How can a nanobody cover a patch of greasy helical side chains while also satisfying the polar backbone of a neighbouring strand and loop? That is the problem posed by this site on an SCP2 domain-containing protein from Actinomycetes.

Target sequence: MKPYFNDASEVYQYLGGVFHVADAHPDVGPRLRASGLTFRIDYSRPAAILTVRMRPEGIEVIEGATDVRPDVRLAMSADNGDRFWRGEYNAAVGLATGEVRARGPVSKLLSLLPLAKPVFPIYQEMIAAKDRKAGP

Starting nanobody: QVQLQESGGGLVQPGGSLRLSCAASGSISNIAFTGWYRQDPGKGRELVALITSPGSTWYAGSVKGRFTISRDNAKNTVYLEMSSLKPEDTAVYYCNAFKEDEDYPNEMFWGQGTQVTVSS

Co-folded model of the target and the binder:
């Protein structure tokens, strides 16, 4: 099957960009920033590295290789990253089936996942714009 | 090192109920989730339910509404309440525990399995 994202730049635009939307969200942003969690996702198909630092002053999204040490490191396909933000993928199920691999205290990340739900419809609008630009 | 012991399997008629237990012992800190899987001979294990350490649950479509996963932290035991059982629920049921670690790859531990047979 053809990957949904064409290259790492698209992964960063959408799967990285959604964290800027979450940071600005009046209910979600403050709760994510309060967590203090830093996590890294090594996406495949296409390959891309995303590091997200949740700090009181804001959520930082780092694209590509970095010296920042994450609390939690994940590996998954970019398609599953897309499905998660669409609200169509359960991350704990991904871990249980081996589709998502993890290092570190993943339970801290699992505690944050319910907070992401209000962002799902916003992400759906973001990717709908991509699909319209790609045309019929 | 996590040891898991399933119990509660057996023979039951269609429409009946069973409660499976998964008792955990050993180095049981930092379990991120516990799952129940089932397996027919010669096939892979199918995830049927899970419960995360924060308490979120998930169910496969084939069992949703009929199975309930729950946790008793005082007993370090996770339960699978199965109702309205059907012949296609016949399988060996396994629990697993996903243990997180700050420095090492996360690891899954498995129980030995308990047979559930739904037959007239």
């Amino acid at each position: 099957m053809k990957p949904y994202f064409n290259d790492a730049s698209e992964v960063y635009q959408y799967l990285g960009g959604v964290f800027h939307v979450a940071d600005a969200h009046p209910d979600v942003g403050p709760r994510l920033r309060a967590s203090g969690l830093t996590f890294r996702i090594d996406y495949s198909r296409p390959a891309a590295i995303l590091t997200v630092r949740m700090r009181p002053e804001g959520i930082e999204v780092i694209e590509g290789a970095t010296d920042v040490r994450p609390d939690v490191r994940l590996a998954m396909s970019a398609d599953n990253g897309d499905r998660f933000w669409r609200g169509e993928y359960n991350a704990a199920v991904g871990l249980a089936t081996g589709e998502v691999r993890a290092r570190g205290p993943v339970s801290k990340l699992l505690s944050l996942l319910p907070l992401a739900k209000p962002v799902f419809p916003i992400y759906q609008e973001m990717i709908a714009a991509k699909d319209r630009k790609a045309g019929p | 090192q996590v040891q898991l012991q399933e119990s509660g399997g057996g023979l039951v008629q269609p429409g009946g109920s069973l409660r499976l237990s998964c008792a955990a012992s050993g180095s049981i800190s930092n379990i991120a989730f516990t799952g129940w899987y089932r397996q027919d001979p010669g096939k892979g294990r199918e995830l049927v339910a899970l419960i995360t350490s924060p308490g979120s649950t998930w169910y496969a479509g084939s069992v949703k509404g009929r199975f309930t996963i729950s946790r008793d932290n005082a007993k370090n035991t996770v339960y699978l309440e199965m109702s309205s059982l059907k012949p296609e629920d016949t399988a060996v049921y396994y629990c697993n525990a996903f243990k997180e670690d700050e420095d090492y790859p996360n690891e899954m531990f498995w129980g030995q399995g308990t047979q559930v047979t739904v037959s007239s």

All structures and binding effects here are computed, not measured. Numbering runs sequentially along each chain and follows no antibody scheme.

At the start, binder Phe33, Leu47, Leu50, Trp58, Phe98 and Met108 cover the target's helical patch of Ala92, Val93, Leu95 and Ala96. The third binding loop, CDR3, follows target Ala102 through Ser107. Each variant is compared with its parent, the best design so far.

What does Ala32Ser + Phe33Pro do in CDR1?

Result: The variant ranks far lower. In the parent, Phe33 rests against target Leu95 and Ala96, while Ala32 only grazes the target. The variant yields no reliable pose. Proline may distort the loop, but its effect cannot be separated from serine's.

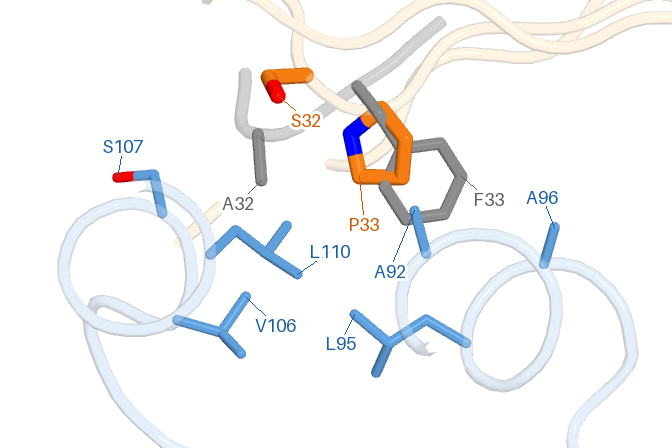
Ala32Ser + Phe33Pro near target Leu95, Ala96 and Leu110, with old side chains gray, new ones orange and target residues blue. Only one of the repeated predictions is pictured each time, with dashes for its possible hydrogen bonds; the discussion ignores those that don't recur across predictions.

Does lengthening a CDR3 acid with Asp101Glu matter?

Result: Computed binding is about level. Both residues hydrogen-bond to target Gly104 backbone to backbone, which probably makes side-chain length unimportant.

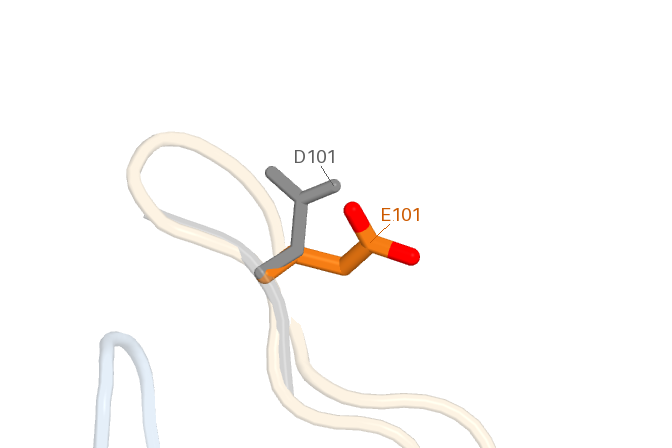
Asp101Glu, with no target residue near enough to draw.

How does Phe33Tyr + Glu100Met, spanning CDR1 and CDR3, fare?

Result: It comes out far behind in the prediction, with no dependable pose. The parent's Glu100 hydrogen-bonds to target Ser107 and to the backbone of Val106 and Ser107. Methionine cannot mimic that carboxylate, though the hydroxyl added at binder position 33 may also cost something.

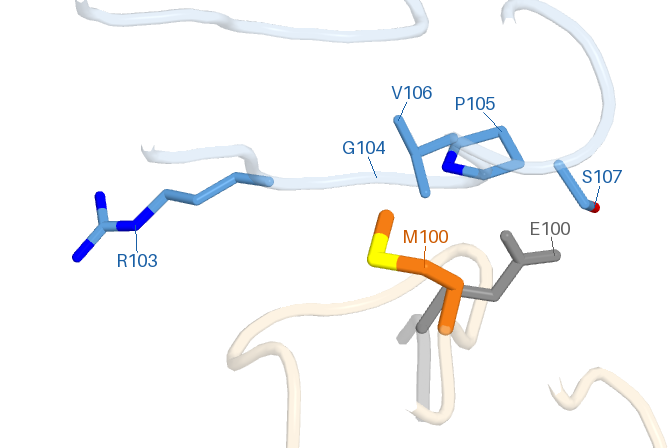
Glu100Met beside target Pro105, Val106 and Ser107.

What about Phe33Ile + Glu100Val at the same positions?

Result: Computed binding goes down sharply. Ile33 touches target Ala92 and Leu95 but leaves Ala96. Val100 lies against target Gly104 and Val106 without glutamate's hydrogen bonds. Binder Leu47 and Met108 also lose target Ala96, and a new bond from binder Ser53 to target Ser107 apparently does not compensate. Either substitution could be responsible.

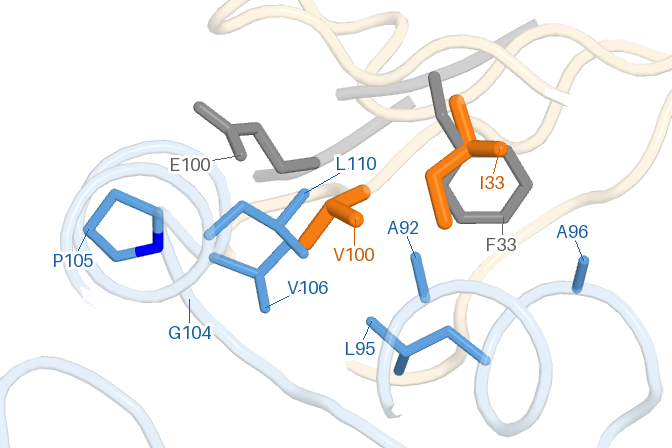
Phe33Ile + Glu100Val among target Ala92, Leu95, Gly104 and Val106.

What follows from Glu102Met + Pro105Asp in CDR3?

Result: The ranking hardly moves. Met102 meets target Pro105, and binder Asp105 replaces proline's packing against target Arg103 with salt bridges to Arg101 and Arg103. Binder Phe98 and Glu100 lose some packing, which may offset those gains.

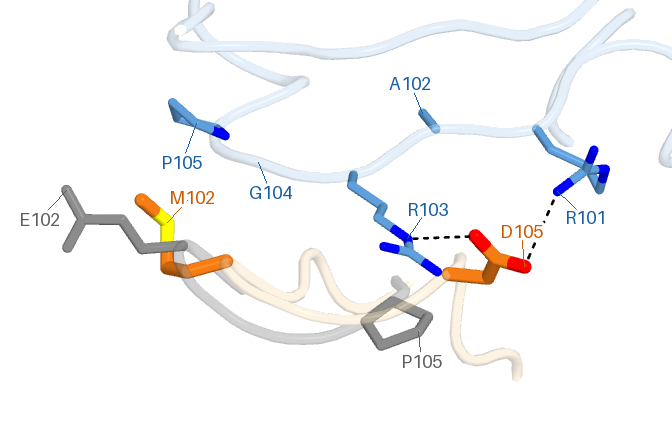
Glu102Met + Pro105Asp with target Arg101, Arg103 and Pro105.

What happens when Asn106Asp turns a CDR3 amide into an acid?

Result: The prediction is roughly a tie. The similarly shaped aspartate still sits against target Ala102 and Arg103 and bonds to the backbone of Ala102 and Gly104. Its charge brings no evident benefit.

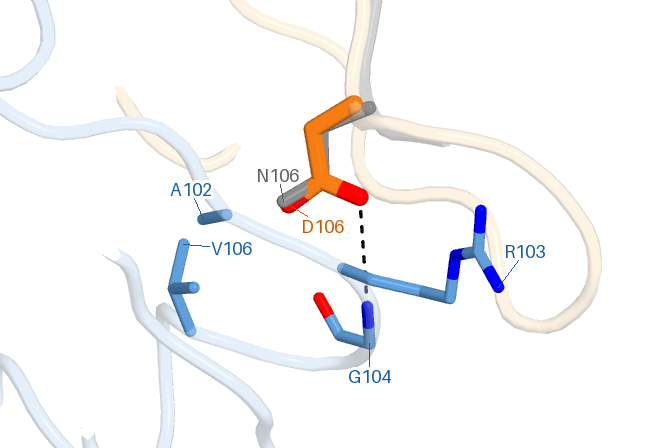
Asn106Asp beside target Ala102, Arg103 and Gly104.

How does Ala32Gly + Asp103Glu, in CDR1 and CDR3, compare?

Result: It ranks lower. Both positions only brush the target in the parent, and Glu103 has no lasting contact. Binder Glu100 now leans on target Val106 but loses its hydrogen bond to that backbone. A more flexible CDR1 or the longer acid might account for the shift.

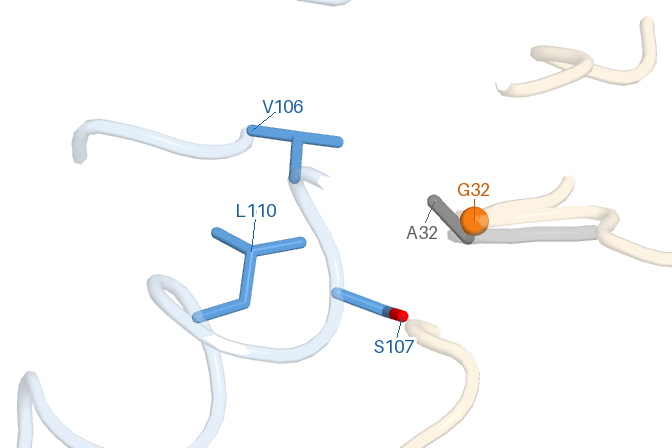
Ala32Gly near target Val106, Ser107 and Leu110.

What is the effect of Trp58His in CDR2?

Result: Computed binding goes down. Tryptophan spans target Asn90 and Val93, whereas histidine reaches only Val93. The smaller, more polar ring probably covers this surface less well.

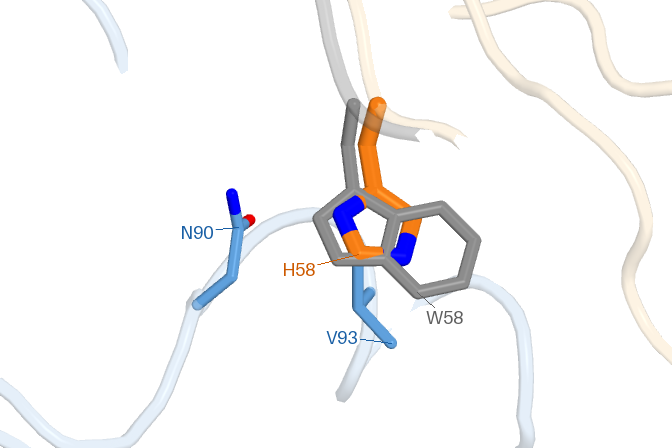
Trp58His with target Asn90 and Val93.

Where does Ala32Gly + Asn106Ala, in CDR1 and CDR3, land?

Result: It falls far behind in the prediction, and no trustworthy pose emerges. Alanine removes the amide of binder Asn106, a residue that engages target Ala102, Arg103 and Gly104. That may loosen CDR3, but the glycine could contribute too.

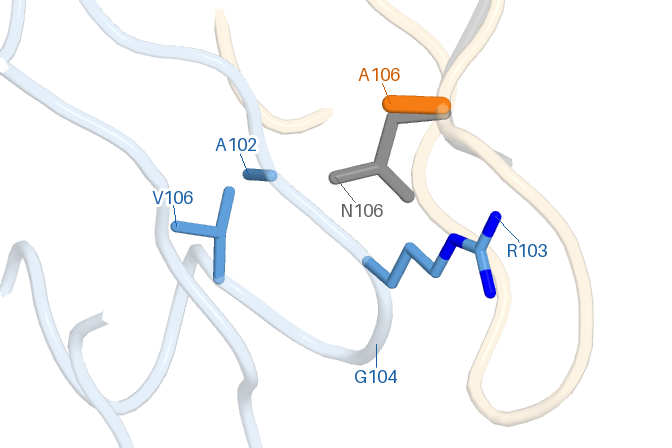
Asn106Ala near target Ala102, Arg103 and Gly104.

Does shortening a CDR3 acid with Glu102Asp matter?

Result: The variant ranks about even. Glutamate merely skims target Gly104 and aspartate makes no persistent contact, so little seems to be at stake.

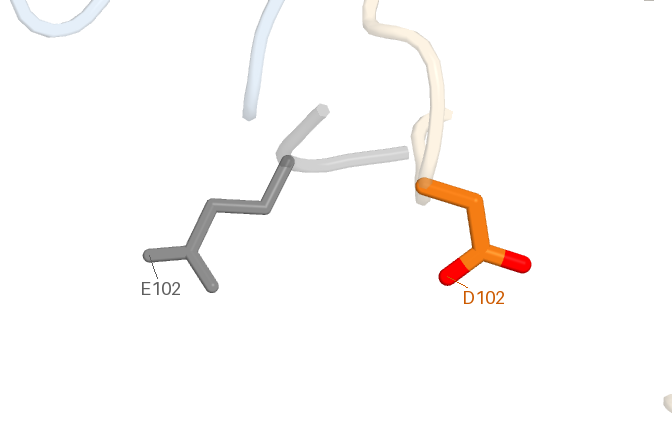
Glu102Asp, with the old binder overlaid on the new pose and no target residue within drawing range.

What does Phe98Val do in CDR3?

Result: It comes out behind in the prediction. Phenylalanine reaches target Leu95 and Val106, while the short valine holds on to neither. Binder Leu47 also loses target Ala96, which binder Leu50 picks up. Hydrophobic character without reach appears insufficient.

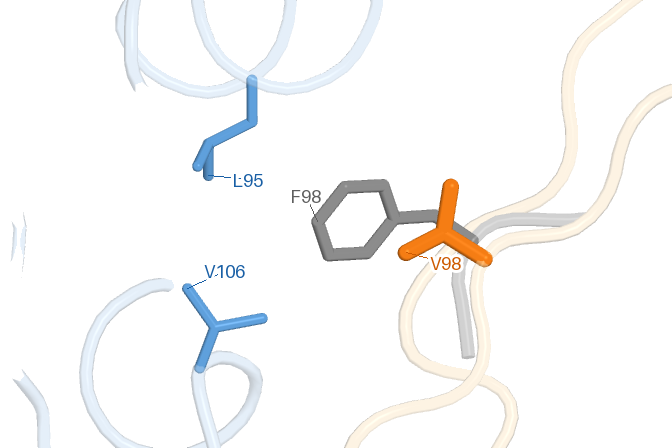
Phe98Val with target Leu95 and Val106.

And what does Phe98Leu do?

Result: It comes out ahead in the prediction and becomes the parent. Leucine, one carbon longer than valine, keeps target Leu95 while giving up Val106. Binder Asn106 loses a bond to the backbone of target Ala102, as it also does with valine. No added contact explains the gain, but a flexible aliphatic chain may fit against Leu95 more easily than a ring.

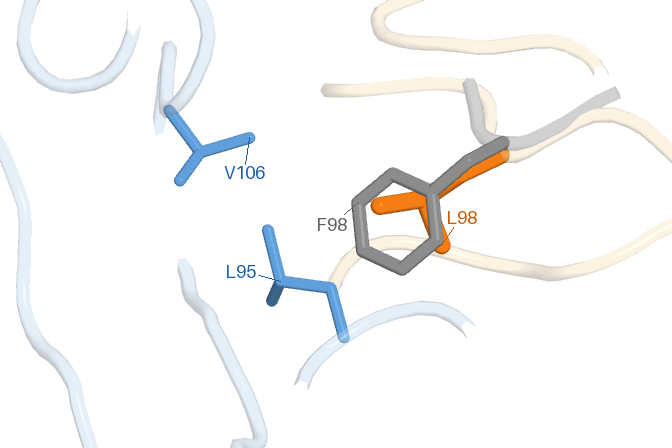
Phe98Leu with target Leu95 and Val106.

On this parent, how does Pro54Ser + Asp101Asn, in CDR2 and CDR3, fare?

Result: Computed binding is essentially unchanged. Asn101 keeps the backbone bond to target Gly104. Ser54 gives up proline's contacts with target Leu110 and Ser111, and binder Thr52 loses Leu110 too. These contacts may be minor, or balanced by new packing of binder Asn106 against target Arg103.

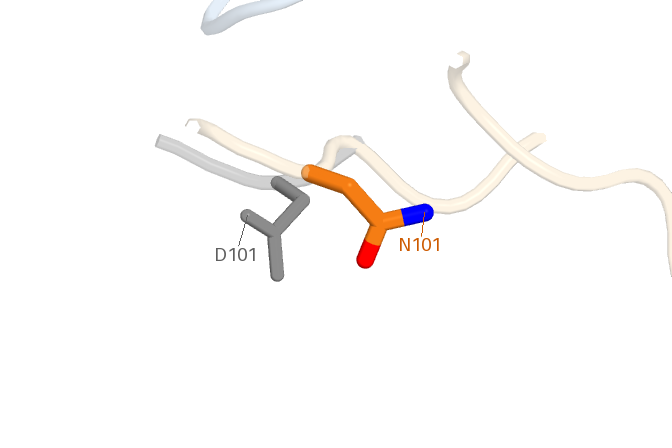
Asp101Asn, with no target residue close enough to show.

What comes of Phe33Leu + Tyr104Glu, in CDR1 and CDR3?

Result: Computed binding goes up, and both substitutions join Phe98Leu in the parent. Leu33 covers target Leu95 and Ala96 as phenylalanine does. Binder Tyr104 only grazes target Arg103 and Gly104, whereas Glu104 forms a backbone-to-backbone hydrogen bond with Gly104. Glutamate may help the loop settle, or leucine may fit better, but neither is tested alone.

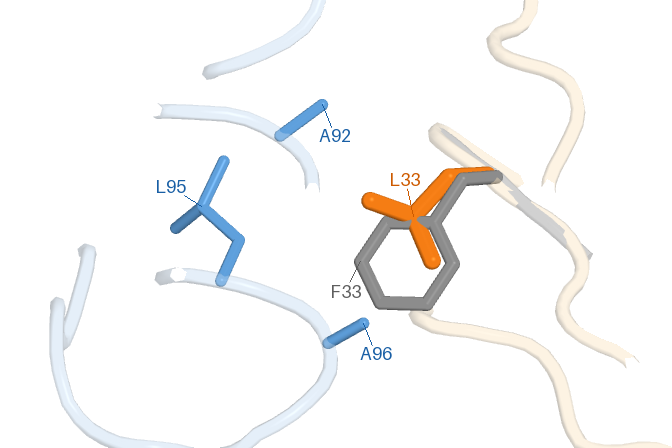
Phe33Leu beside target Ala92, Leu95 and Ala96.

Does adding a charge to CDR2 with Ser56Asp matter?

Result: The variant ranks alongside its parent, which stays. Serine lightly touches target Pro114, and aspartate lightly touches Leu110 as well. Binder Ser53 gains a hydrogen bond to target Ser107 without a clear benefit.

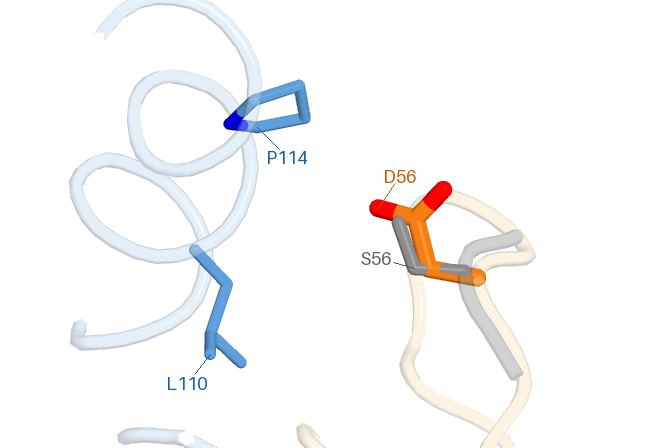
Ser56Asp near target Leu110 and Pro114.

The best design overall carries Phe33Leu + Phe98Leu + Tyr104Glu. It ranks far higher than the start, and its interface is predicted with confidence.

Final sequence: QVQLQESGGGLVQPGGSLRLSCAASGSISNIALTGWYRQDPGKGRELVALITSPGSTWYAGSVKGRFTISRDNAKNTVYLEMSSLKPEDTAVYYCNALKEDEDEPNEMFWGQGTQVTVSS

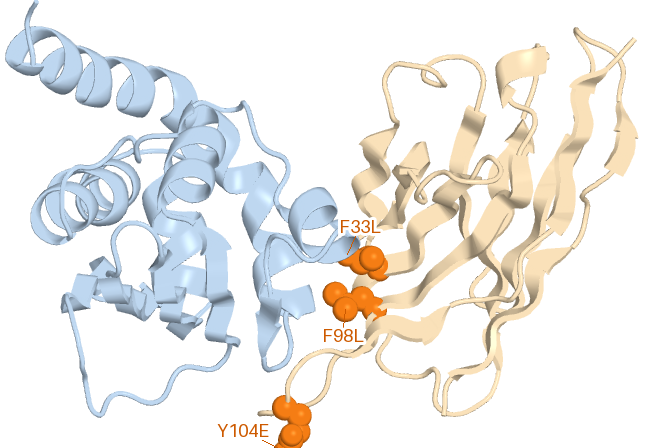
The final complex, with the target pale blue, the binder pale orange and the side chains changed from the start as orange spheres.

The predictions favor hydrophobic side chains of suitable reach over the target's helical patch. At binder position 98, leucine is preferred to phenylalanine, and valine trails both. Leucine also suits position 33, although that evidence comes from a paired change, and tryptophan beats histidine at 58. Binder Leu47, Leu50 and Met108 complete the cover, and Tyr37 bonds to the backbone of target Ala96, but none of these is varied.

Along the target's strand and loop, the predictions favor hydrogen bonds to the backbone, with binder glutamate at 100 and asparagine or aspartate at 106. Binder Glu104 and position 101 bond through their own backbones, and 101 tolerates aspartate, glutamate or asparagine. Extra charge at 56 or 105 shows no net gain. Changes to avoid, with the caution that each is seen only in pairs, are nonpolar residues at 100, alanine at 106, glycine or serine at 32, and proline, tyrosine or isoleucine at 33.